# Variants of a minibinder against a DUF1441 domain-containing protein

Target sequence: MRALLDYLNTCCLSESQLLFRCGLTPERLEALQREGRAPLPSYRLRCAGAVTSFFGEHALEGELAWYPQAMAEWLIAAEHADAAALRAHFERRYRAELARLTEQGLAVEPAGGLDEEWAHFLAGTYGVCTRHGRVEQIAAKGAMVALIDRLTERQARVSLPAPELALLRRAVDLLDEVEAWFAPHERAASSRARCVDGVRRRYLGGGA

Starting binder sequence: MKEAKRMLEKFKRLFQFEYENGDIDQMELAHSFLAAFGEEIIQEAKDNGEDPDEVQEFRQLLDQALEDFKEKIEEMKS

Co-folded model of the target and the binder:
């Protein structure tokens, strides 16, 4: 409980923090989500318990929600633009980041359609797996996981030639930068454990 | 352009909150988002035939806000 809450309150925004920063009501946030203009929570905590103070014990049940840190900017924009414009904004930033990575020589495959990415964004998926939930981080995470898996053949390769090893190192460093730290209970199954920690251990820094 | 100016003021308030808390990562998030989204607002306003003088006024307000954000980010990194 404590370790999870420390993670969520450090790496995400609670719904109350988000609403306060954006000057929004819960009802307004819910309306934006129903209209496909804002993502659903990345984490939902359903809990039952009690609060105790000088006035005694009060039993309660509830659900708390957390969002990625970049959600505040998104909500301010979402009040200004309809769903189609917001989707266009997402896709433009996504494609711009892939182009930037290609220009830097990172061997990034071109984006196809972005229907699945937009659906995952609205579902809140990317707040679980990216550092802040920025569109650029979403694009870079996907591209670097794919590049790492391609270079290592999903870690089936025993060794890589020096040029490919240099490229692998760059991809892993960027993935480390844009990817979430992950919640304590999710870390072992995460792409961070597999594609950052595991790849570094196996290919990039020796036997640790 | 009245809606766009209101949105810009909300971004400025969000940035100021983050600056006062010393949260440089969040300050950079606000700067980068506004830079990209602000250009889209300007292009949409031109496409919709908004008054060119009002579009230019918003451009100036946007550019000033982005410069102010950048200066404070650089100050905090030094």
């Amino acid at each position: 409980m404590r370790a999870l809450l420390d993670y969520l309150n450090t790496c995400c925004l609670s719904e109350s923090q988000l609403l306060f920063r954006c000057g929004l009501t819960p009802e307004r946030l819910e309306a934006l989500q129903r209209e496909g203009r804002a993502p659903l929570p990345s984490y939902r905590l359903r809990c039952a318990g009690a609060v105790t103070s000088f006035f005694g014990e009060h039993a309660l049940e509830g659900e708390l929600a957390w969002y990625p840190q970049a959600m505040a900017e998104w909500l301010i924009a979402a009040e200004h633009a309809d769903a189609a414009a917001l989707r266009a904004h997402f896709e433009r930033r996504y494609r711009a980041e892939l182009a930037r990575l290609t220009e830097q020589g990172l061997a990034v495959e071109p984006a196809g359609g972005l229907d699945e990415e937009w659906a995952h964004f609205l579902a809140g998926t990317y707040g679980v797996c990216t550092r802040h939930g920025r569109v650029e981080q979403i694009a870079a995470k996907g591209a670097m996981v794919a590049l790492i898996d391609r270079l290592t053949e999903r870690q089936a390769r025993v060794s890589l030639p020096a040029p490919e090893l240099a490229l692998l190192r760059r991809a892993v460093d960027l993935l480390d930068e844009v990817e979430a730290w992950f919640a304590p209970h999710e870390r072992a199954a995460s792409s961070r454990a597999r594609c950052v920690d595991g790849v570094r251990r196996r290919y990039l820094g020796g036997g640790a | 352009m009245k809606e766009a100016k209101r949105m810009l003021e909300k971004f400025k308030r969000l940035f100021q909150f983050e600056y006062e808390n010393g949260d440089i990562d969040q300050m950079e998030l606000a700067h980068s988002f506004l830079a990209a989204f602000g250009e889209e607002i300007i292009q949409e306003a031109k496409d919709n035939g908004e008054d060119p003088d009002e579009v230019q006024e918003f451009r100036q307000l946007l550019d000033q806000a982005l410069e102010d954000f950048k200066e404070k980010i650089e100050e905090m990194k030094s």

The target was a DUF1441 domain-containing protein from Chromobacteriaceae, or possibly one domain of it. The site centred on the helical stretch from target Q69 to H80, flanked by R21, H89, R92, R93, H132 and R134. The 78-residue binder met it with helices 1 and 2.

All structures and shifts in binding were computed, and none was checked by experiment. Each design was built on and compared with the template, the best sequence at that point.

## F33K

F33K in the binder was predicted to weaken binding greatly. On helix 2, the phenylalanine had lain against target E73, W74, A77 and H89. The lysine variant could not be placed reliably, perhaps because a charged chain substitutes poorly for a ring in this partly aromatic pocket.

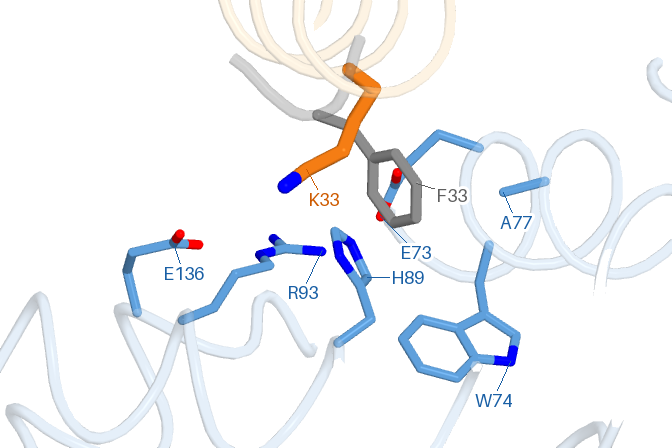
F33K near target E73, W74, A77 and H89, with the old side chain gray, the new one orange and target residues blue. Only one of the repeated predictions is pictured each time, with dashes for its possible hydrogen bonds; the text follows the consensus of the predictions, so the two can differ.

## K10I

K10I, in helix 1, disfavored predicted binding. Isoleucine still touched target I76 but could not reproduce the lysine's salt bridge to target E79, suggesting that the charge mattered.

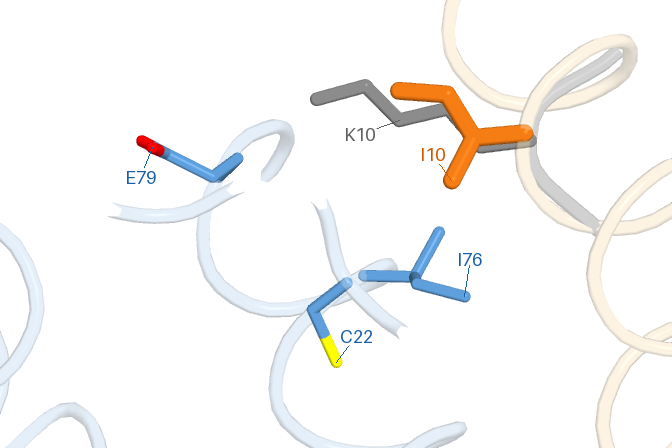
K10I beside target C22, I76 and E79.

## L14R/E18K

L14R/E18K was a large loss for computed binding. On helix 1, L14 had nestled among target R21, A72, E73 and I76, while E18 sat near the like-charged target E73. No dependable complex emerged. Arginine may have been ill-suited beside target R21, but the two changes were not separated.

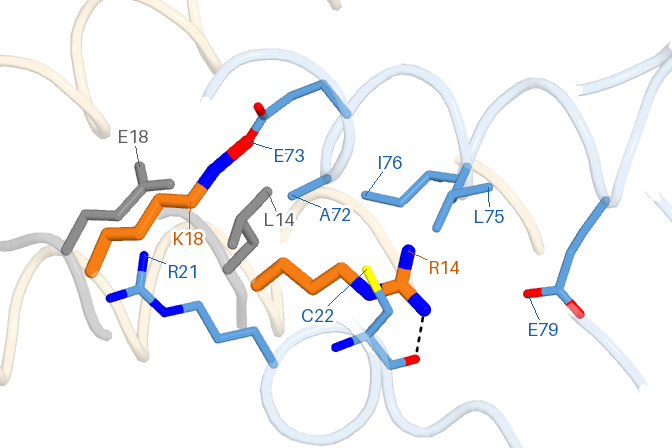
L14R/E18K with target R21, A72, E73 and I76.

## M7Y

M7Y sharply weakened modelled binding. The helix 1 methionine had rested on target I76 and H80, whereas tyrosine met I76 and A77. The rigid ring may have been unable to follow the flexible chain's path to H80.

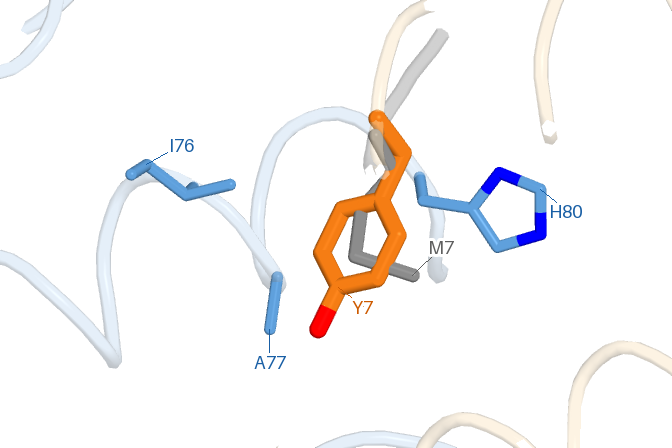
M7Y near target I76, A77 and H80.

## K10Y

K10Y was expected to disfavor binding strongly. Like isoleucine, tyrosine kept the contact with target I76 and forfeited the salt bridge to target E79. Nonpolar contact alone appeared insufficient here.

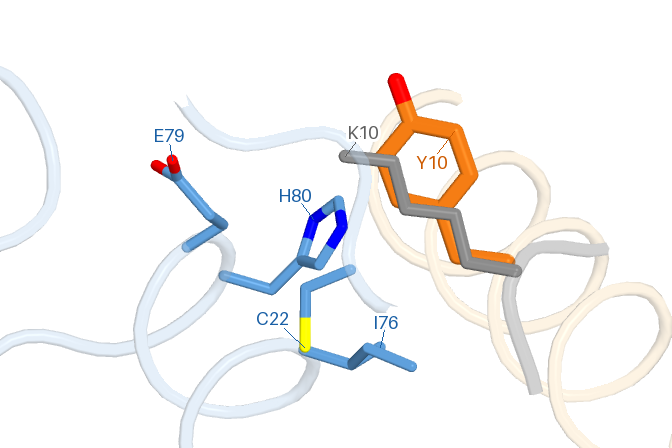
K10Y with target C22, I76, E79 and H80.

## E40K

E40K was a major setback for predicted binding. The helix 2 glutamate had hydrogen-bonded to target H89 and formed a salt bridge with target R92. Lysine lost both and touched target A85 instead, plausibly turned away by the arginine's positive charge.

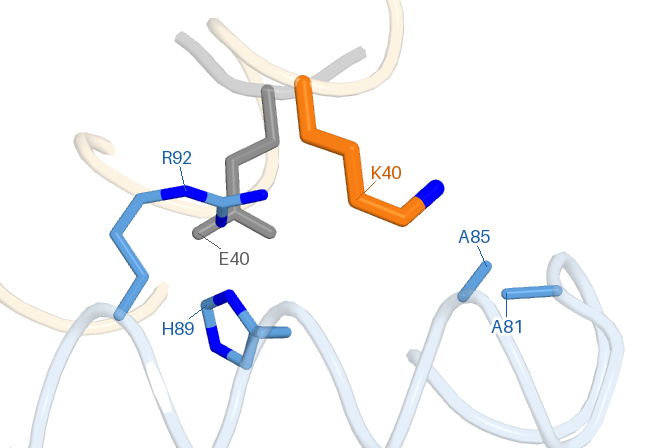
E40K beside target A85, H89 and R92.

## A30E

A30E weakened computed binding. The helix 2 alanine had sat against target E73, with a backbone hydrogen bond between them. Glutamate lost that bond and brought two negative charges together, apparently outweighing gains elsewhere, including a salt bridge from binder E18 to target R21.

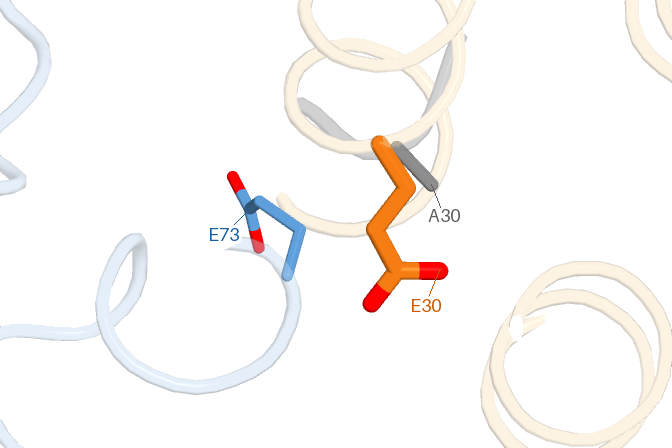
A30E next to target E73.

## A30Y/S32E

A30Y/S32E, in helix 2, heavily disfavored modelled binding. Tyrosine touched target E73 without the alanine's backbone hydrogen bond. Binder S32 had only grazed target R134, and glutamate formed a salt bridge with it. Together with A30E, this suggested that position 30 suited a small residue, although the tyrosine's effect was not isolated.

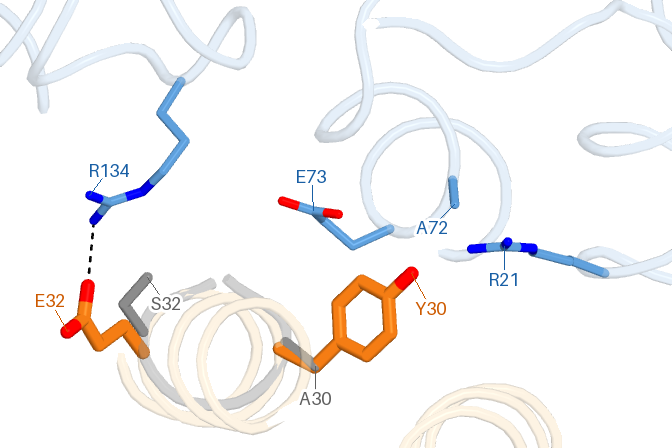
A30Y/S32E with target R21, A72, E73 and R134.

## A4G

A4G was essentially neutral for predicted binding. The helix 1 alanine had scarcely reached target H80, and glycine made no lasting contact, so there was probably little to lose. The starting sequence remained the template.

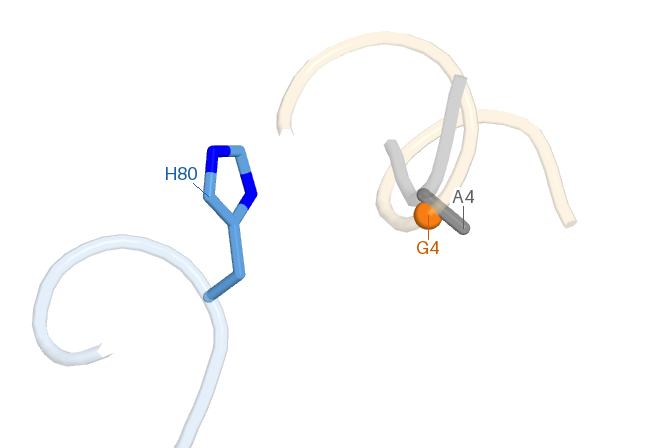
A4G near target H80.

## L14D

L14D was computed to weaken binding severely. Aspartate still touched target E73 and I76, and both it and binder E18 formed salt bridges with target R21. However, the leucine's packing against target R21 and A72 disappeared, and a negative charge now lay near E73. These costs seemed to dominate.

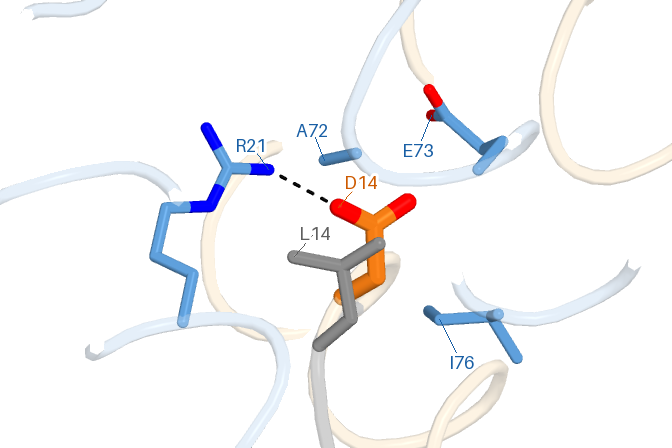
L14D among target R21, A72, E73 and I76.

## F11M

F11M, in helix 1, favored predicted binding and was carried into the template. Both side chains lay against target E73 and I76, so the contacts did not explain the improvement. Flexible methionine may simply have fitted the surface better.

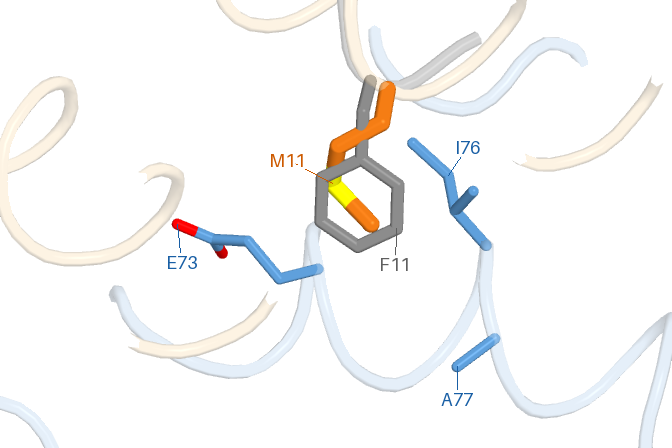
F11M beside target E73, I76 and A77.

## L29G

L29G was a gain for modelled binding and joined F11M in the template. The helix 2 leucine had contacted target Q69, A70, H132 and R134, whereas glycine only brushed E73 and R134. Meanwhile, binder Q26 gained a hydrogen bond to target Q69, and binder F33 reached target R93. Removing bulk may have let these neighbours settle closer.

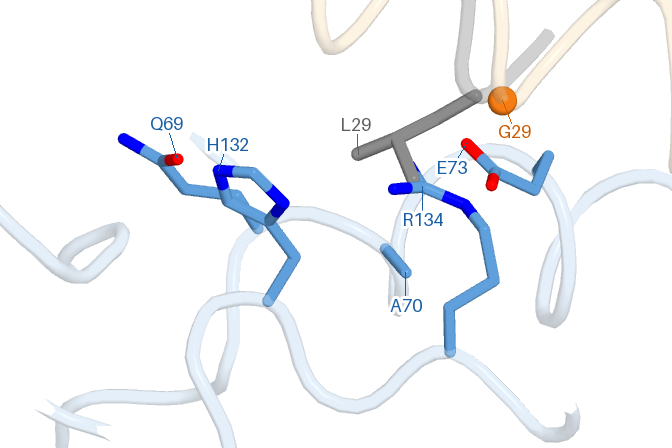
L29G with target Q69, A70, E73, H132 and R134.

## E3S/F17I

E3S/F17I strengthened predicted binding, and both helix 1 changes entered the template. Serine hydrogen-bonded to target H80, which glutamate had hardly touched, and isoleucine preserved the phenylalanine's contact with target R21. New hydrogen bonds reached the target backbone, from binder K10 to G23 and from binder R13 to F20 and R21. The helix may have seated better, but neither change could be credited alone.

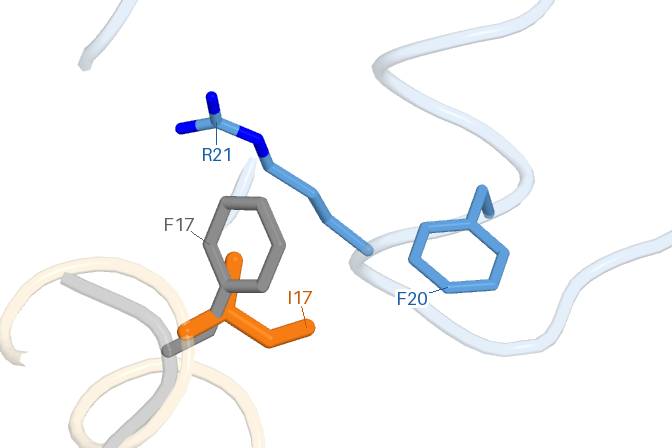
F17I near target F20 and R21.

## L14D on the updated template

L14D again strongly disfavored computed binding. The leucine had still been in contact with target R21, A72, E73 and I76, and this time the aspartate variant yielded no reliable binding geometry. The preference for a nonpolar residue here appeared to persist.

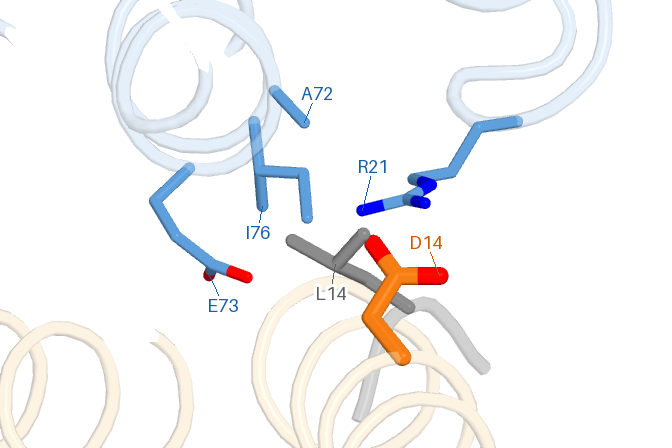
L14D with target R21, A72, E73 and I76.

## S3Y/G29E

S3Y/G29E was a loss for predicted binding. Tyrosine gave up the serine's hydrogen bond to target H80. Glutamate formed salt bridges with target R93 and R134 but approached the like-charged target E136, while binder Q26 lost its hydrogen bond to target H132. Either change could have been responsible.

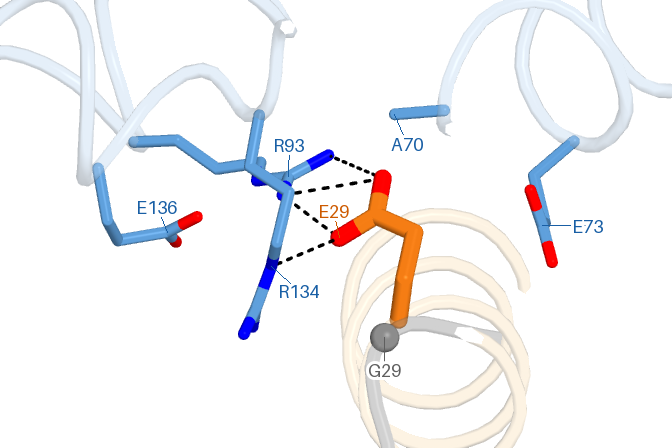
G29E among target A70, E73, R93, R134 and E136.

## I17G/G29P

I17G/G29P weakened modelled binding. Glycine abandoned the isoleucine's contact with target R21, and binder R13 lost its hydrogen bonds to the target backbone. Proline lay against target R134. Both new residues tend to destabilize helices, which may have added to the cost, though their shares were unresolved.

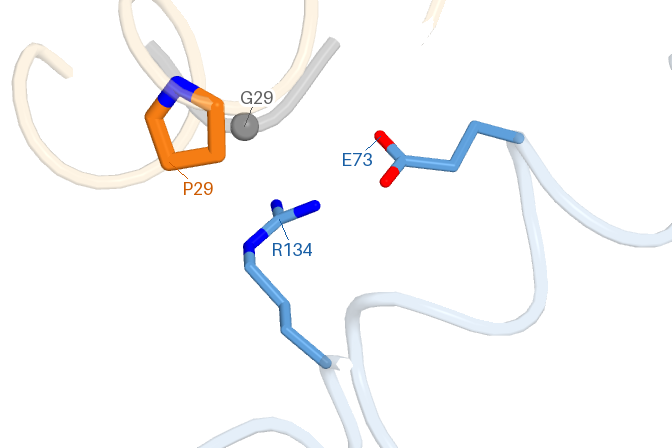
G29P beside target E73 and R134.

## S3H/M11R

S3H/M11R was predicted to disfavor binding greatly. Histidine stayed in touch with target H80 through packing and a backbone hydrogen bond. Arginine formed a salt bridge with target E73 but lost the methionine's contact with target I76, and the bonds from binder K10 and R13 to target G23, F20 and R21 disappeared. Helix 1 may have been unseated, although neither change was tested alone.

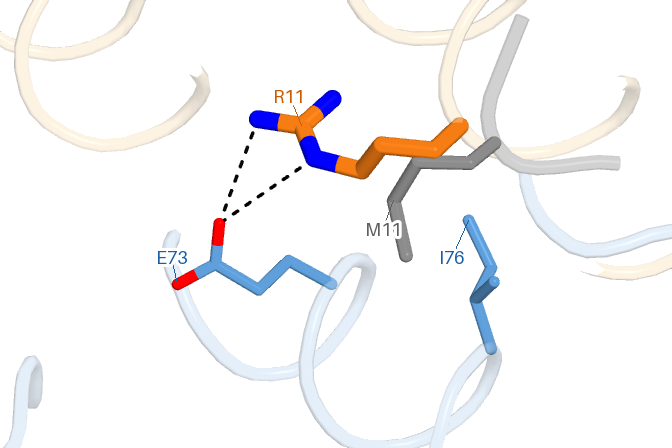
M11R near target E73 and I76.

## E3S/F11M/F17I/L29G

The best design overall carried E3S/F11M/F17I/L29G. Its predicted binding was far better than that of the starting sequence, and its interface was modelled with confidence.

Final binder sequence: MKSAKRMLEKMKRLFQIEYENGDIDQMEGAHSFLAAFGEEIIQEAKDNGEDPDEVQEFRQLLDQALEDFKEKIEEMKS

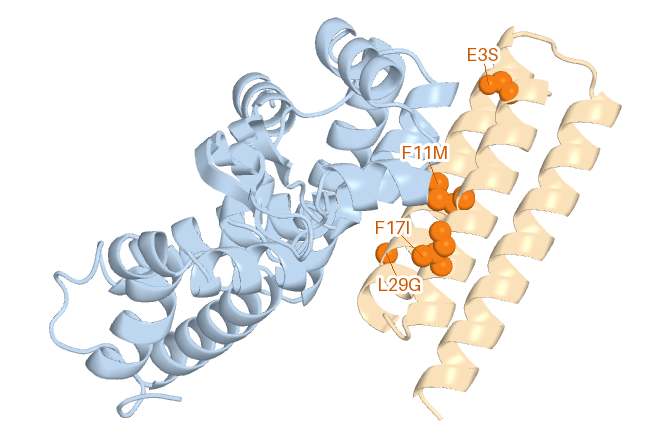
The final complex, with the target pale blue, the binder pale orange and side chains that differ from the start as orange spheres.

## What the predictions favored

On binder helix 1, the predictions favored nonpolar, non-aromatic side chains around target I76, namely M7, M11 and L14. On helix 2, they favored keeping aromatic F33 against target W74, A77 and H89. Binder F37 and I41 extended this surface to target H80 but were never varied. Two charge pairs bordered the core, binder K10 with target E79 and binder E40 with target R92.

Small residues were preferred at binder positions 29 and 30, near Q26 and its hydrogen bonds to target Q69, H132 and R134. The binder's small polar S3 and aliphatic I17 were favored as a pair.

The predictions argued against charge at binder positions 14 and 33, tyrosine at 7, bulk at 30, and breaking either bordering salt bridge. Several poorer designs gained salt bridges, so a new charge pair appeared to be no substitute for existing packing and hydrogen bonds.